# Side-chain swaps in a minibinder against a CI repressor helix-turn-helix domain

A methionine, the first residue of the target chain, lay in a loop at the edge of a largely helical site lined with aliphatic side chains and lysines. The target was a bacteriophage CI repressor helix-turn-helix domain protein from bacteria, and its partner was a helical minibinder of 68 residues. Every structure here was modelled, and every statement about binding is a prediction drawn from those models, not a measurement.

Target sequence: MEITNTIFETLLTKNNFMKKDFAQYSKIPYDTVVGWKKKGYVPPYAMVILKDMIYRKKLDEETEKLLKRNLQPMINQNHNLTKTEENRLKSIFWGTNFTIEDILNGIKEKNQKILKKIEENLPLNLQKQILGKLNYA

Starting binder: SLDDLFEELAFALAEGKVSQEEFQALLKYYLAKEKGKGAATPEEFKEVMQAVKDNPEARSLLERMAAQ

The predicted pose of the binder on its target:
């Protein structure tokens, strides 16, 4: 049965997908996916693909939780940050899904988005103190 | 969660497991619960139950929405 484009868009939004993400996942041309809005409904095969895409994302999220749970003690054991320093890093990334492990790994791997956010949001003396403790070269 | 049940309802319609009439009744209940801060009236429940009573899948969705 055909589903309205509004329901399709609602499902995308609730799962933090854009139409470009769906087009990339499905291998359907972006212009075709956008064109479903003008038609008012989506073809049945789009709902089959969307169900798979949502399931895959939920599975990946559960896998990520398991990996973070097993790695958290190792990350905490391998850094000398005070709780205050740790909390300052967490506060900079408020509103993201980044854990303290994600932030520390990003610093270690020289992730430029993470380093830029630190540079823009911490005083230079705290930047030097935190990066020095993490052996940032 | 209530969002998970909306997804189940949408896919049930797409897969032919609920009729258009059953979908509209369940959607009305979902929206009443969403706007009512998790509360819908017993009269709303009974009205939707009458619409879906002959379809175990639709009935299950209603009961699970009510439990949210």
């Amino acid at each position: 049965m055909e589903i309205t484009n509004t329901i399709f868009e609602t499902l995308l939004t609730k799962n933090n997908f854009m139409k470009k993400d769906f087009a990339q996942y499905s291998k359907i041309p972006y212009d075709t996916v956008v064109g479903w809005k003008k038609k008012g409904y989506v073809p049945p095969y789009a709902m089959v693909i969307l169900k798979d895409m949502i399931y895959r994302k939920k599975l990946d999220e559960e896998t990520e939780k398991l990996l973070k749970r097993n790695l958290q003690p190792m990350i905490n054991q391998n850094h000398n940050l005070t709780k205050t320093e740790e909390n300052r890093l967490k506060s900079i990334f408020w509103g993201t899904n980044f854990t303290i492990e994600d932030i520390l790994n990003g610093i270690k791997e020289k992730n430029q988005k993470i380093l830029k956010k630190i540079e823009e949001n911490l005083p230079l003396n705290l930047q030097k103190q935190i990066l020095g403790k993490l052996n940032y070269a | 969660s209530l969002d998970d049940l909306f997804e189940e309802l949408a896919f049930a319609l797409a897969e032919g497991k609920v009729s258009q009439e059953e979908f509209q009744a369940l959607l009305k209940y979902y929206l009443a619960k969403e706007k009512g801060k998790g509360a819908a009236t017993p009269e709303e429940f009974k009205e939707v139950m009458q619409a879906v009573k002959d379809n175990p899948e639709a009935r299950s969705l209603l009961e699970r929405m009510a439990a949210q």

Each candidate was made from the incumbent, the best design up to that point, and compared with it.

## The first helix and its flanking lysines

The first candidate combined D3A, F11V and F23Y. Binder Asp3 had formed a salt bridge with target Lys14, binder Phe11 had rested against target Met47, Leu50, Lys51 and Ile54, and binder Phe23 had touched target Ile7. Predicted affinity fell steeply, and the starting design was retained. No reliable binding arrangement emerged. A lost charge pair and reduced hydrophobic cover were both plausible causes, but the swaps could not be judged separately.

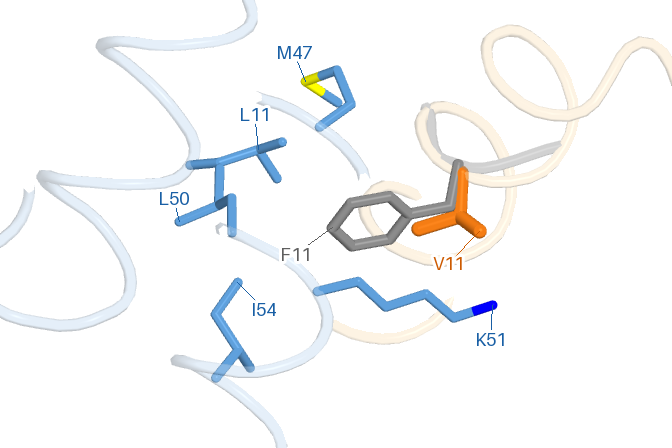
F11V laid onto the earlier pose, with the old side chain gray, the new one orange, and target Leu11, Met47, Leu50, Lys51 and Ile54 blue. Each close-up shows one of several predicted models, with close polar atoms joined by dashes; the text goes by what most predictions agree on, which may be fewer bonds.

E7T replaced a glutamate that had touched target Leu11, hydrogen-bonded to target Asn15 and paired with target Lys58. This candidate came out ahead in the prediction and became the incumbent. Threonine gave up the salt bridge, kept the other contacts and added target Ile54. Elsewhere, binder Phe11 reached target Leu11, while binder Tyr30 and Glu34 gained a hydrogen bond and a salt bridge, respectively, with target Lys14. The shorter side chain may have let the proteins settle closer together.

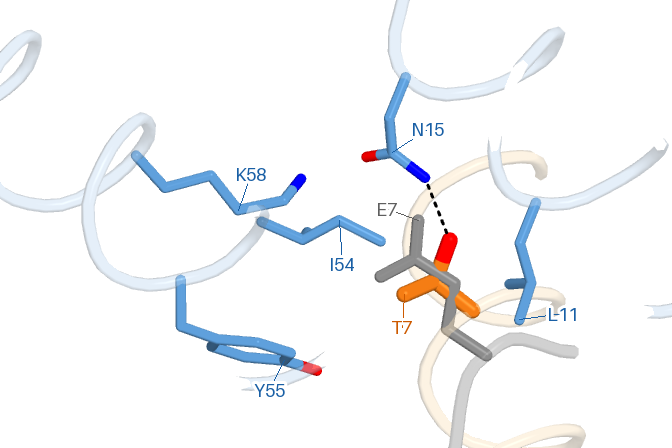
E7T beside target Leu11, Asn15, Ile54, Tyr55 and Lys58.

E15K reversed the charge of the binder glutamate paired with target Lys51. The modelled interface deteriorated severely. The binder could no longer be placed with confidence, probably because two lysines now faced each other where opposite charges had met.

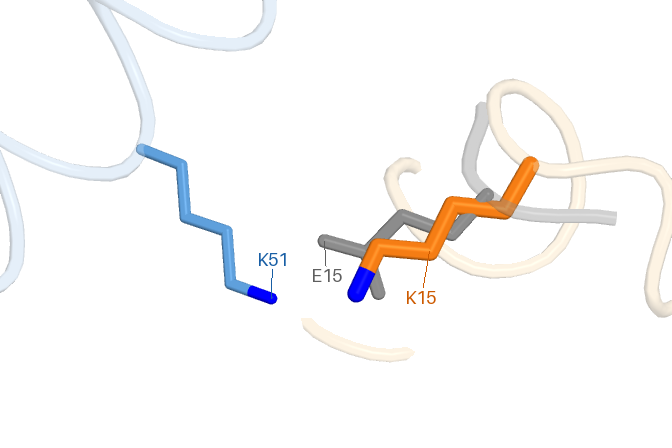
E15K beside target Lys51.

E15D shortened the same partner of target Lys51 by one methylene group. Predicted affinity fell, so glutamate stayed. Aspartate still formed the salt bridge, which suggested that reach mattered as well as charge.

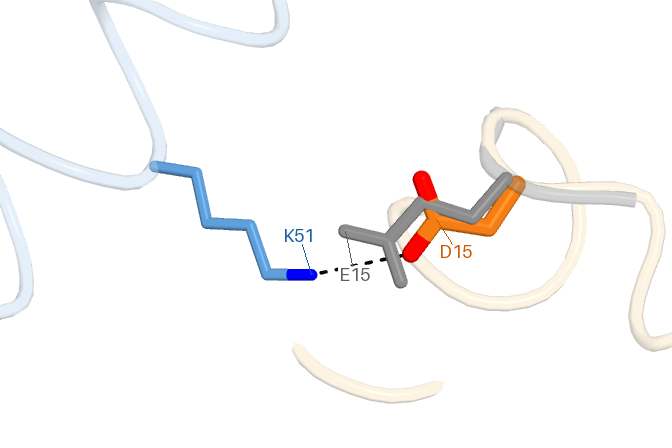
E15D shown with target Lys51.

## The hydrophobic centre

T7F put an aromatic ring where binder Thr7 had touched target Leu11 and Ile54 and hydrogen-bonded to target Asn15. The candidate came out far behind in the prediction and yielded no dependable complex. The ring could not supply that hydrogen bond and was probably too bulky for the space.

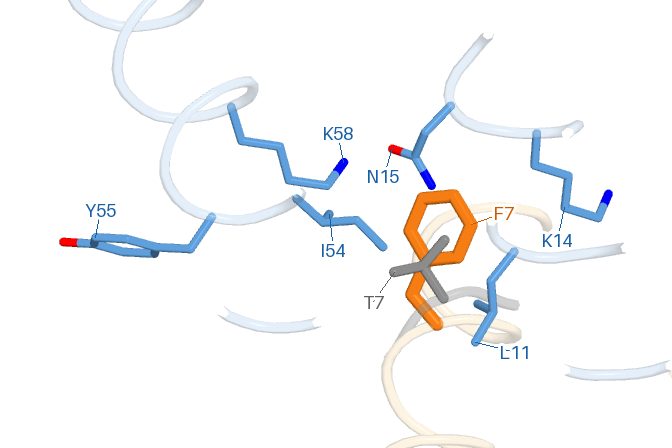
T7F among target Leu11, Lys14, Asn15, Ile54, Tyr55 and Lys58.

F11M exchanged the binder ring that by now lay against target Leu11, Met47, Leu50, Lys51, Ile54 and Tyr55. Predicted affinity fell sharply, and the binder's placement became uncertain. Methionine is hydrophobic, but its thin, flexible chain presumably could not cover this patch as a broad, rigid ring did.

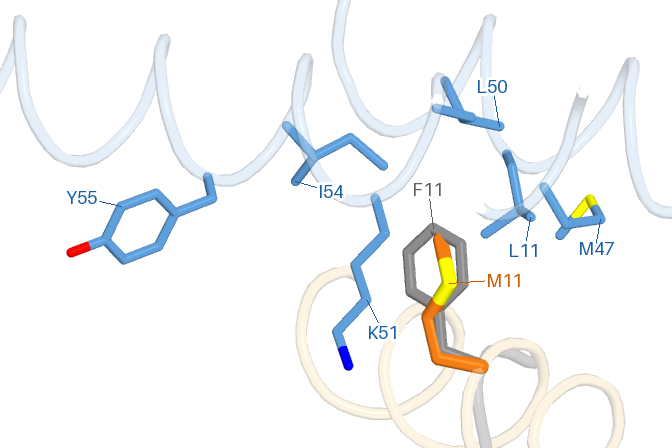
F11M among target Leu11, Met47, Leu50, Lys51, Ile54 and Tyr55.

With F11D, an aspartate took the ring's place against the same patch. The modelled interface deteriorated greatly, leaving no trustworthy arrangement. Despite the nearby target Lys51, the surroundings were mostly nonpolar and would likely have repaid little of the cost of stripping water from a carboxylate.

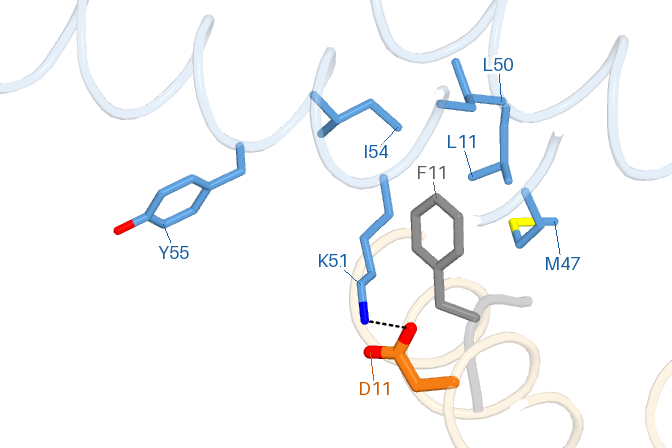
F11D facing target Leu11, Met47, Leu50, Lys51, Ile54 and Tyr55.

D4E, A10E and F11L came together. Binder Asp4 had paired with target Lys58, binder Ala10 had touched target Leu11, and binder Phe11 had covered the hydrophobic patch. In the prediction this combination came out far behind, with no settled position on the target. A large acid beside a leucine and the loss of the ring could each have contributed, although no swap was isolated.

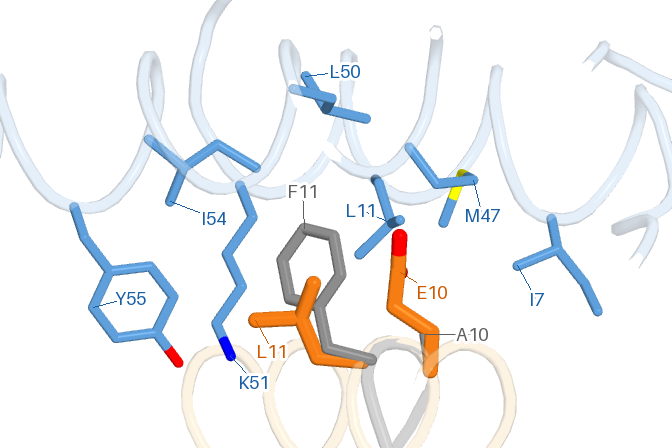
F11L and A10E laid onto the earlier pose, near target Ile7, Leu11, Met47, Leu50 and Ile54.

A10D alone replaced the binder methyl group that sat against target Leu11. A large fall in predicted affinity followed, and no credible complex was found. The position appeared too confined, too nonpolar, or both, to accept an acid.

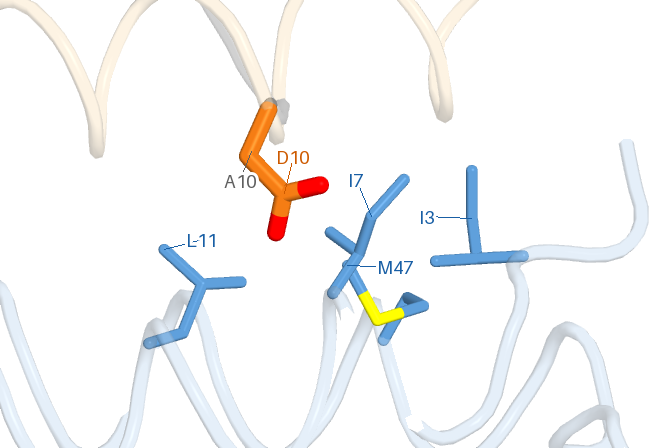
A10D laid onto the earlier pose, with target Ile3, Ile7, Leu11 and Met47.

## The aromatic side chains

F6Y added a hydroxyl to the binder ring lying against target Thr10, Leu11 and Lys14. The modelled interface improved, and the swap joined E7T in the incumbent. Tyrosine touched the same residues, so the contacts did not explain the gain, though a ring with a polar tip may suit a neighbourhood containing threonine and lysine.

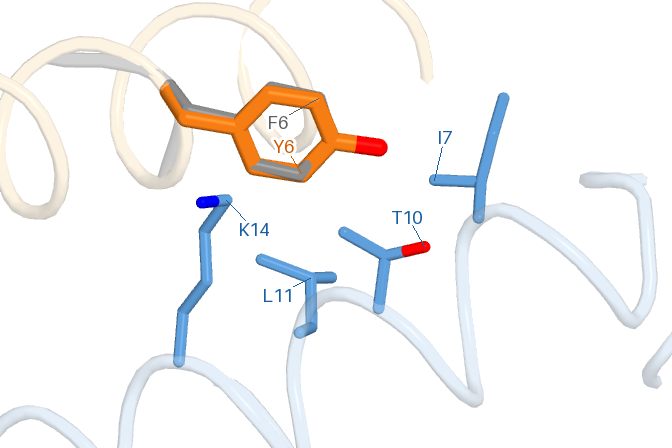
F6Y beside target Ile7, Thr10, Leu11 and Lys14.

The next candidate carried Y6G, F11V and Y30L. Binder Tyr6 had covered target Thr10, Leu11 and Lys14, binder Phe11 had occupied the hydrophobic patch, and binder Tyr30 had both leaned on and hydrogen-bonded to target Lys14. Predicted affinity fell heavily, and the model gave no firm placement. Removing so much aromatic surface probably left too little packing, but the share of each swap was unknown.

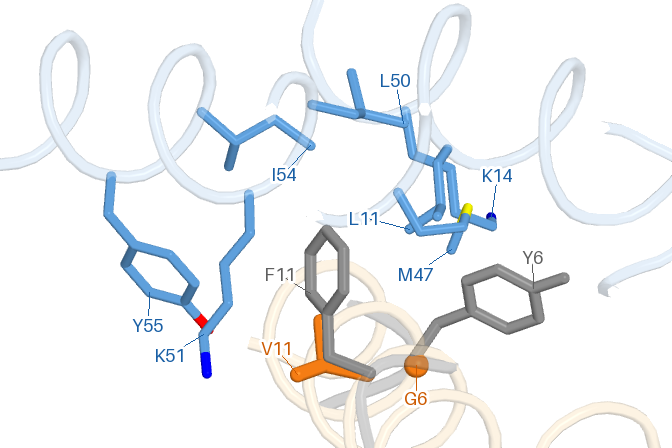
F11V and Y6G laid onto the earlier pose, near target Leu11, Lys14, Met47, Leu50 and Ile54.

Y6R, E8Q and Y30E replaced the same two tyrosines around target Lys14, along with binder Glu8, which had only grazed target Tyr55. This candidate came out far behind in the prediction, and its contacts could not be read reliably. Exchanging rings for flexible, charged chains seemed a likelier cause than the peripheral glutamine, although the effects were not separated.

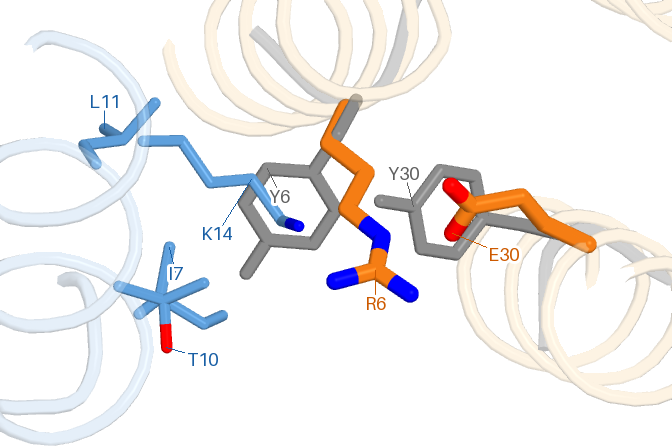
Y6R and Y30E laid onto the earlier pose, with target Ile7, Thr10, Leu11 and Lys14.

Y30F removed the hydroxyl from the binder tyrosine that touched and hydrogen-bonded to target Lys14. Predicted affinity was essentially unchanged, and the incumbent kept tyrosine. The new ring still lay against the lysine, suggesting that the hydrogen bond added little.

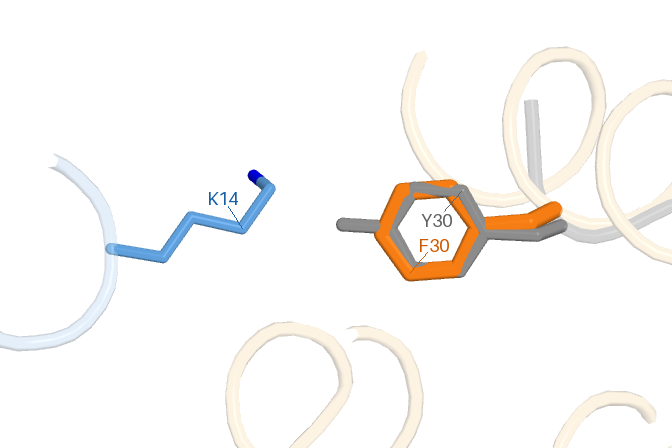
Y30F beside target Lys14.

F11Y added a hydroxyl to the binder ring seated among target Leu11, Met47, Leu50, Lys51, Ile54 and Tyr55. The modelled interface deteriorated drastically, and no convincing fit remained. The hydroxyl may have lacked room or a hydrogen-bonding partner. Together with the methionine and aspartate swaps, this pointed to a patch selective for both shape and nonpolar character.

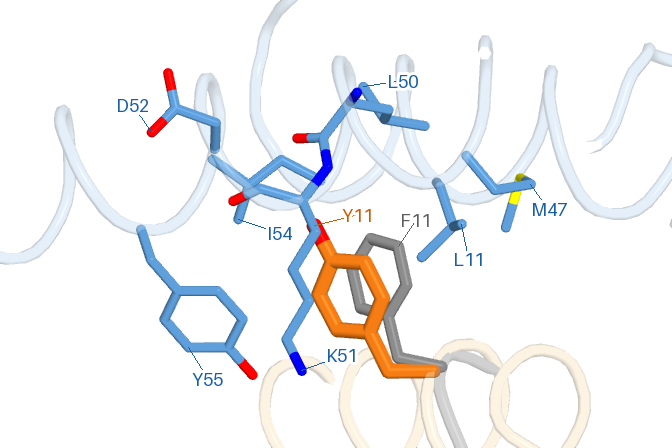
F11Y among target Leu11, Met47, Leu50, Lys51, Asp52, Ile54 and Tyr55.

## The target's amino terminus and the periphery

F23K placed a lysine in the binder's second helix, where phenylalanine had touched target Ile7. Predicted affinity fell a long way. The lysine found no lasting partner, binder Phe11 lost target Leu11 and Tyr55, and binder Glu15 lost its packing against target Lys51, although binder Ala14 regained a backbone hydrogen bond to target Met1 seen in the starting design. Removing a hydrophobic support at one edge had apparently shifted the binder across the site.

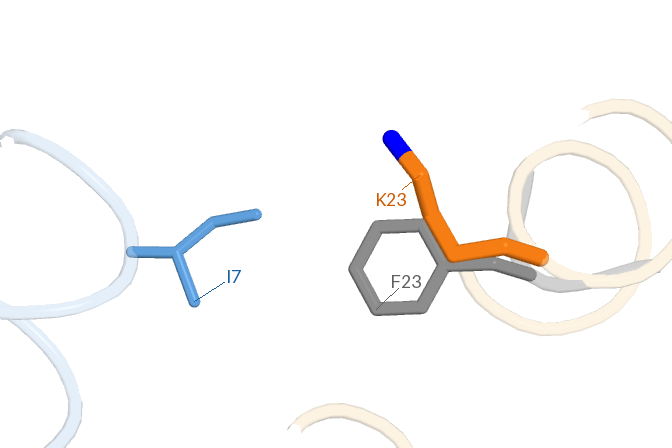
F23K beside target Ile7.

L13Y, F23W and Q24N were introduced together. Binder Leu13 had touched target Met1 and Ile3, binder Phe23 had touched target Ile7, and binder Gln24 had made no persistent contact. The candidate came out ahead in the prediction, and all three swaps passed into the incumbent. The tyrosine kept the leucine's partners and added target Ile7, the tryptophan stayed on that isoleucine, and the asparagine remained unengaged. Larger rings may have covered this nonpolar edge more fully, but no single swap could be credited.

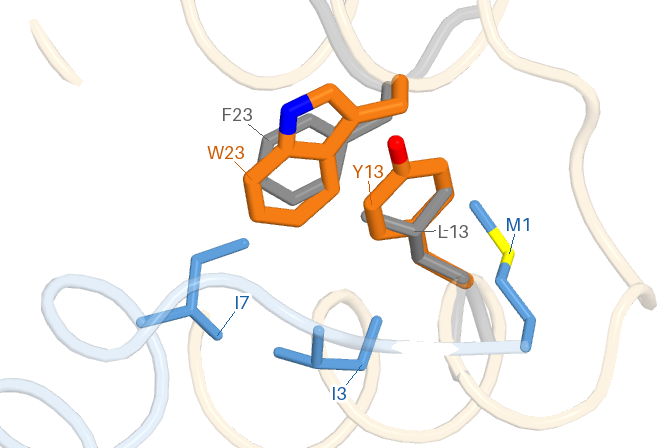
L13Y and F23W with target Met1, Ile3 and Ile7.

A14S added a hydroxyl to the binder alanine resting on target Ile3. The modelled interface held about level, and alanine was kept. Serine made the same contact, presumably being small enough to fit while offering nothing further.

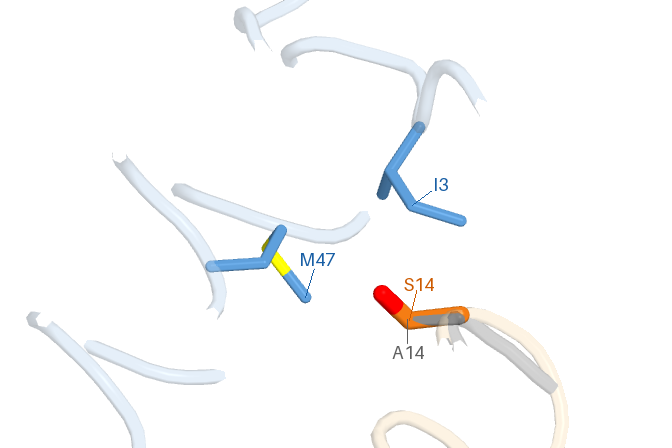
A14S near target Ile3 and Met47.

A51V enlarged a residue in the binder's third helix that had no regular contact with the target. The candidate came out roughly even in the prediction and was not carried forward. Valine was likewise out of contact, which probably accounted for the lack of effect.

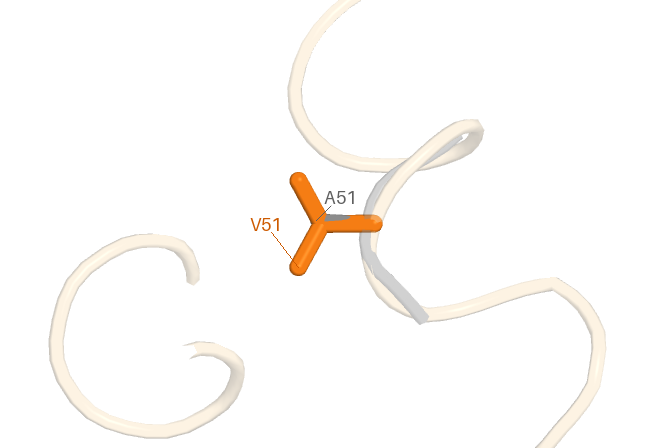
A51V, with no target residue close enough to be drawn.

E15V substituted valine for the binder glutamate that lay along target Lys51 and formed a salt bridge with it. Predicted affinity fell steeply, and the incumbent stood. The complex was no longer well defined. Valine offered neither negative charge nor reach, the properties that the lysine and aspartate swaps had suggested were useful here.

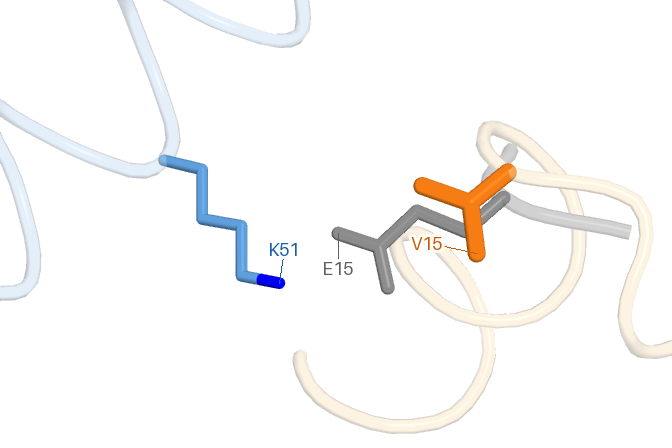
E15V beside target Lys51.

## The interface as a whole

The best design carried F6Y, E7T, L13Y, F23W and Q24N. It came out far ahead of the starting binder in the prediction, and its interface was modelled with confidence.

Final binder: SLDDLYTELAFAYAEGKVSQEEWNALLKYYLAKEKGKGAATPEEFKEVMQAVKDNPEARSLLERMAAQ

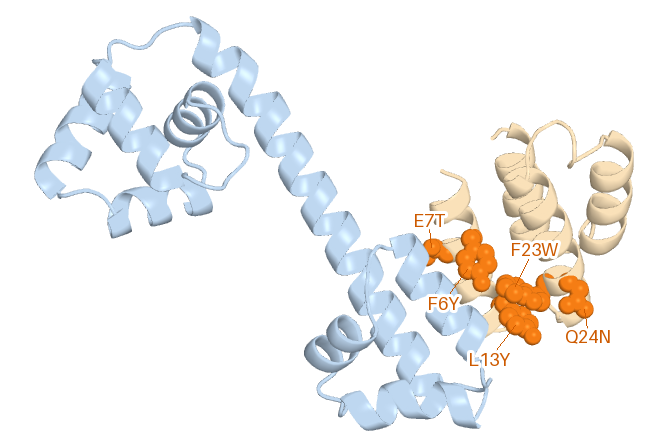
The whole final complex, with the target pale blue, the binder pale orange and the side chains that differ from the start as orange spheres.

The predictions favored a binder centred on Phe11, set against target Leu11, Met47, Leu50, Lys51, Ile54 and Tyr55, with compact neighbours: binder Thr7 to hydrogen-bond with target Asn15, and binder Ala10 against target Leu11. Aromatic side chains were favored around this centre. Binder Tyr6 and either tyrosine or phenylalanine at binder position 30 met target Lys14, while binder Tyr13 and Trp23, tested only in combination, covered the target's amino-terminal edge. Alanine and serine served about equally at binder position 14.

Acids matched the target's lysines. The clearest case was binder Glu15 opposite target Lys51. Binder Asp3 and Glu34 also paired with target Lys14, and binder Asp4 with target Lys58, though none of these was tested alone. On the binder, the predictions disfavored every replacement tried for Phe11, a bulky ring at position 7, an acid at position 10, a lysine at position 23, and a shorter, nonpolar or positive side chain at position 15.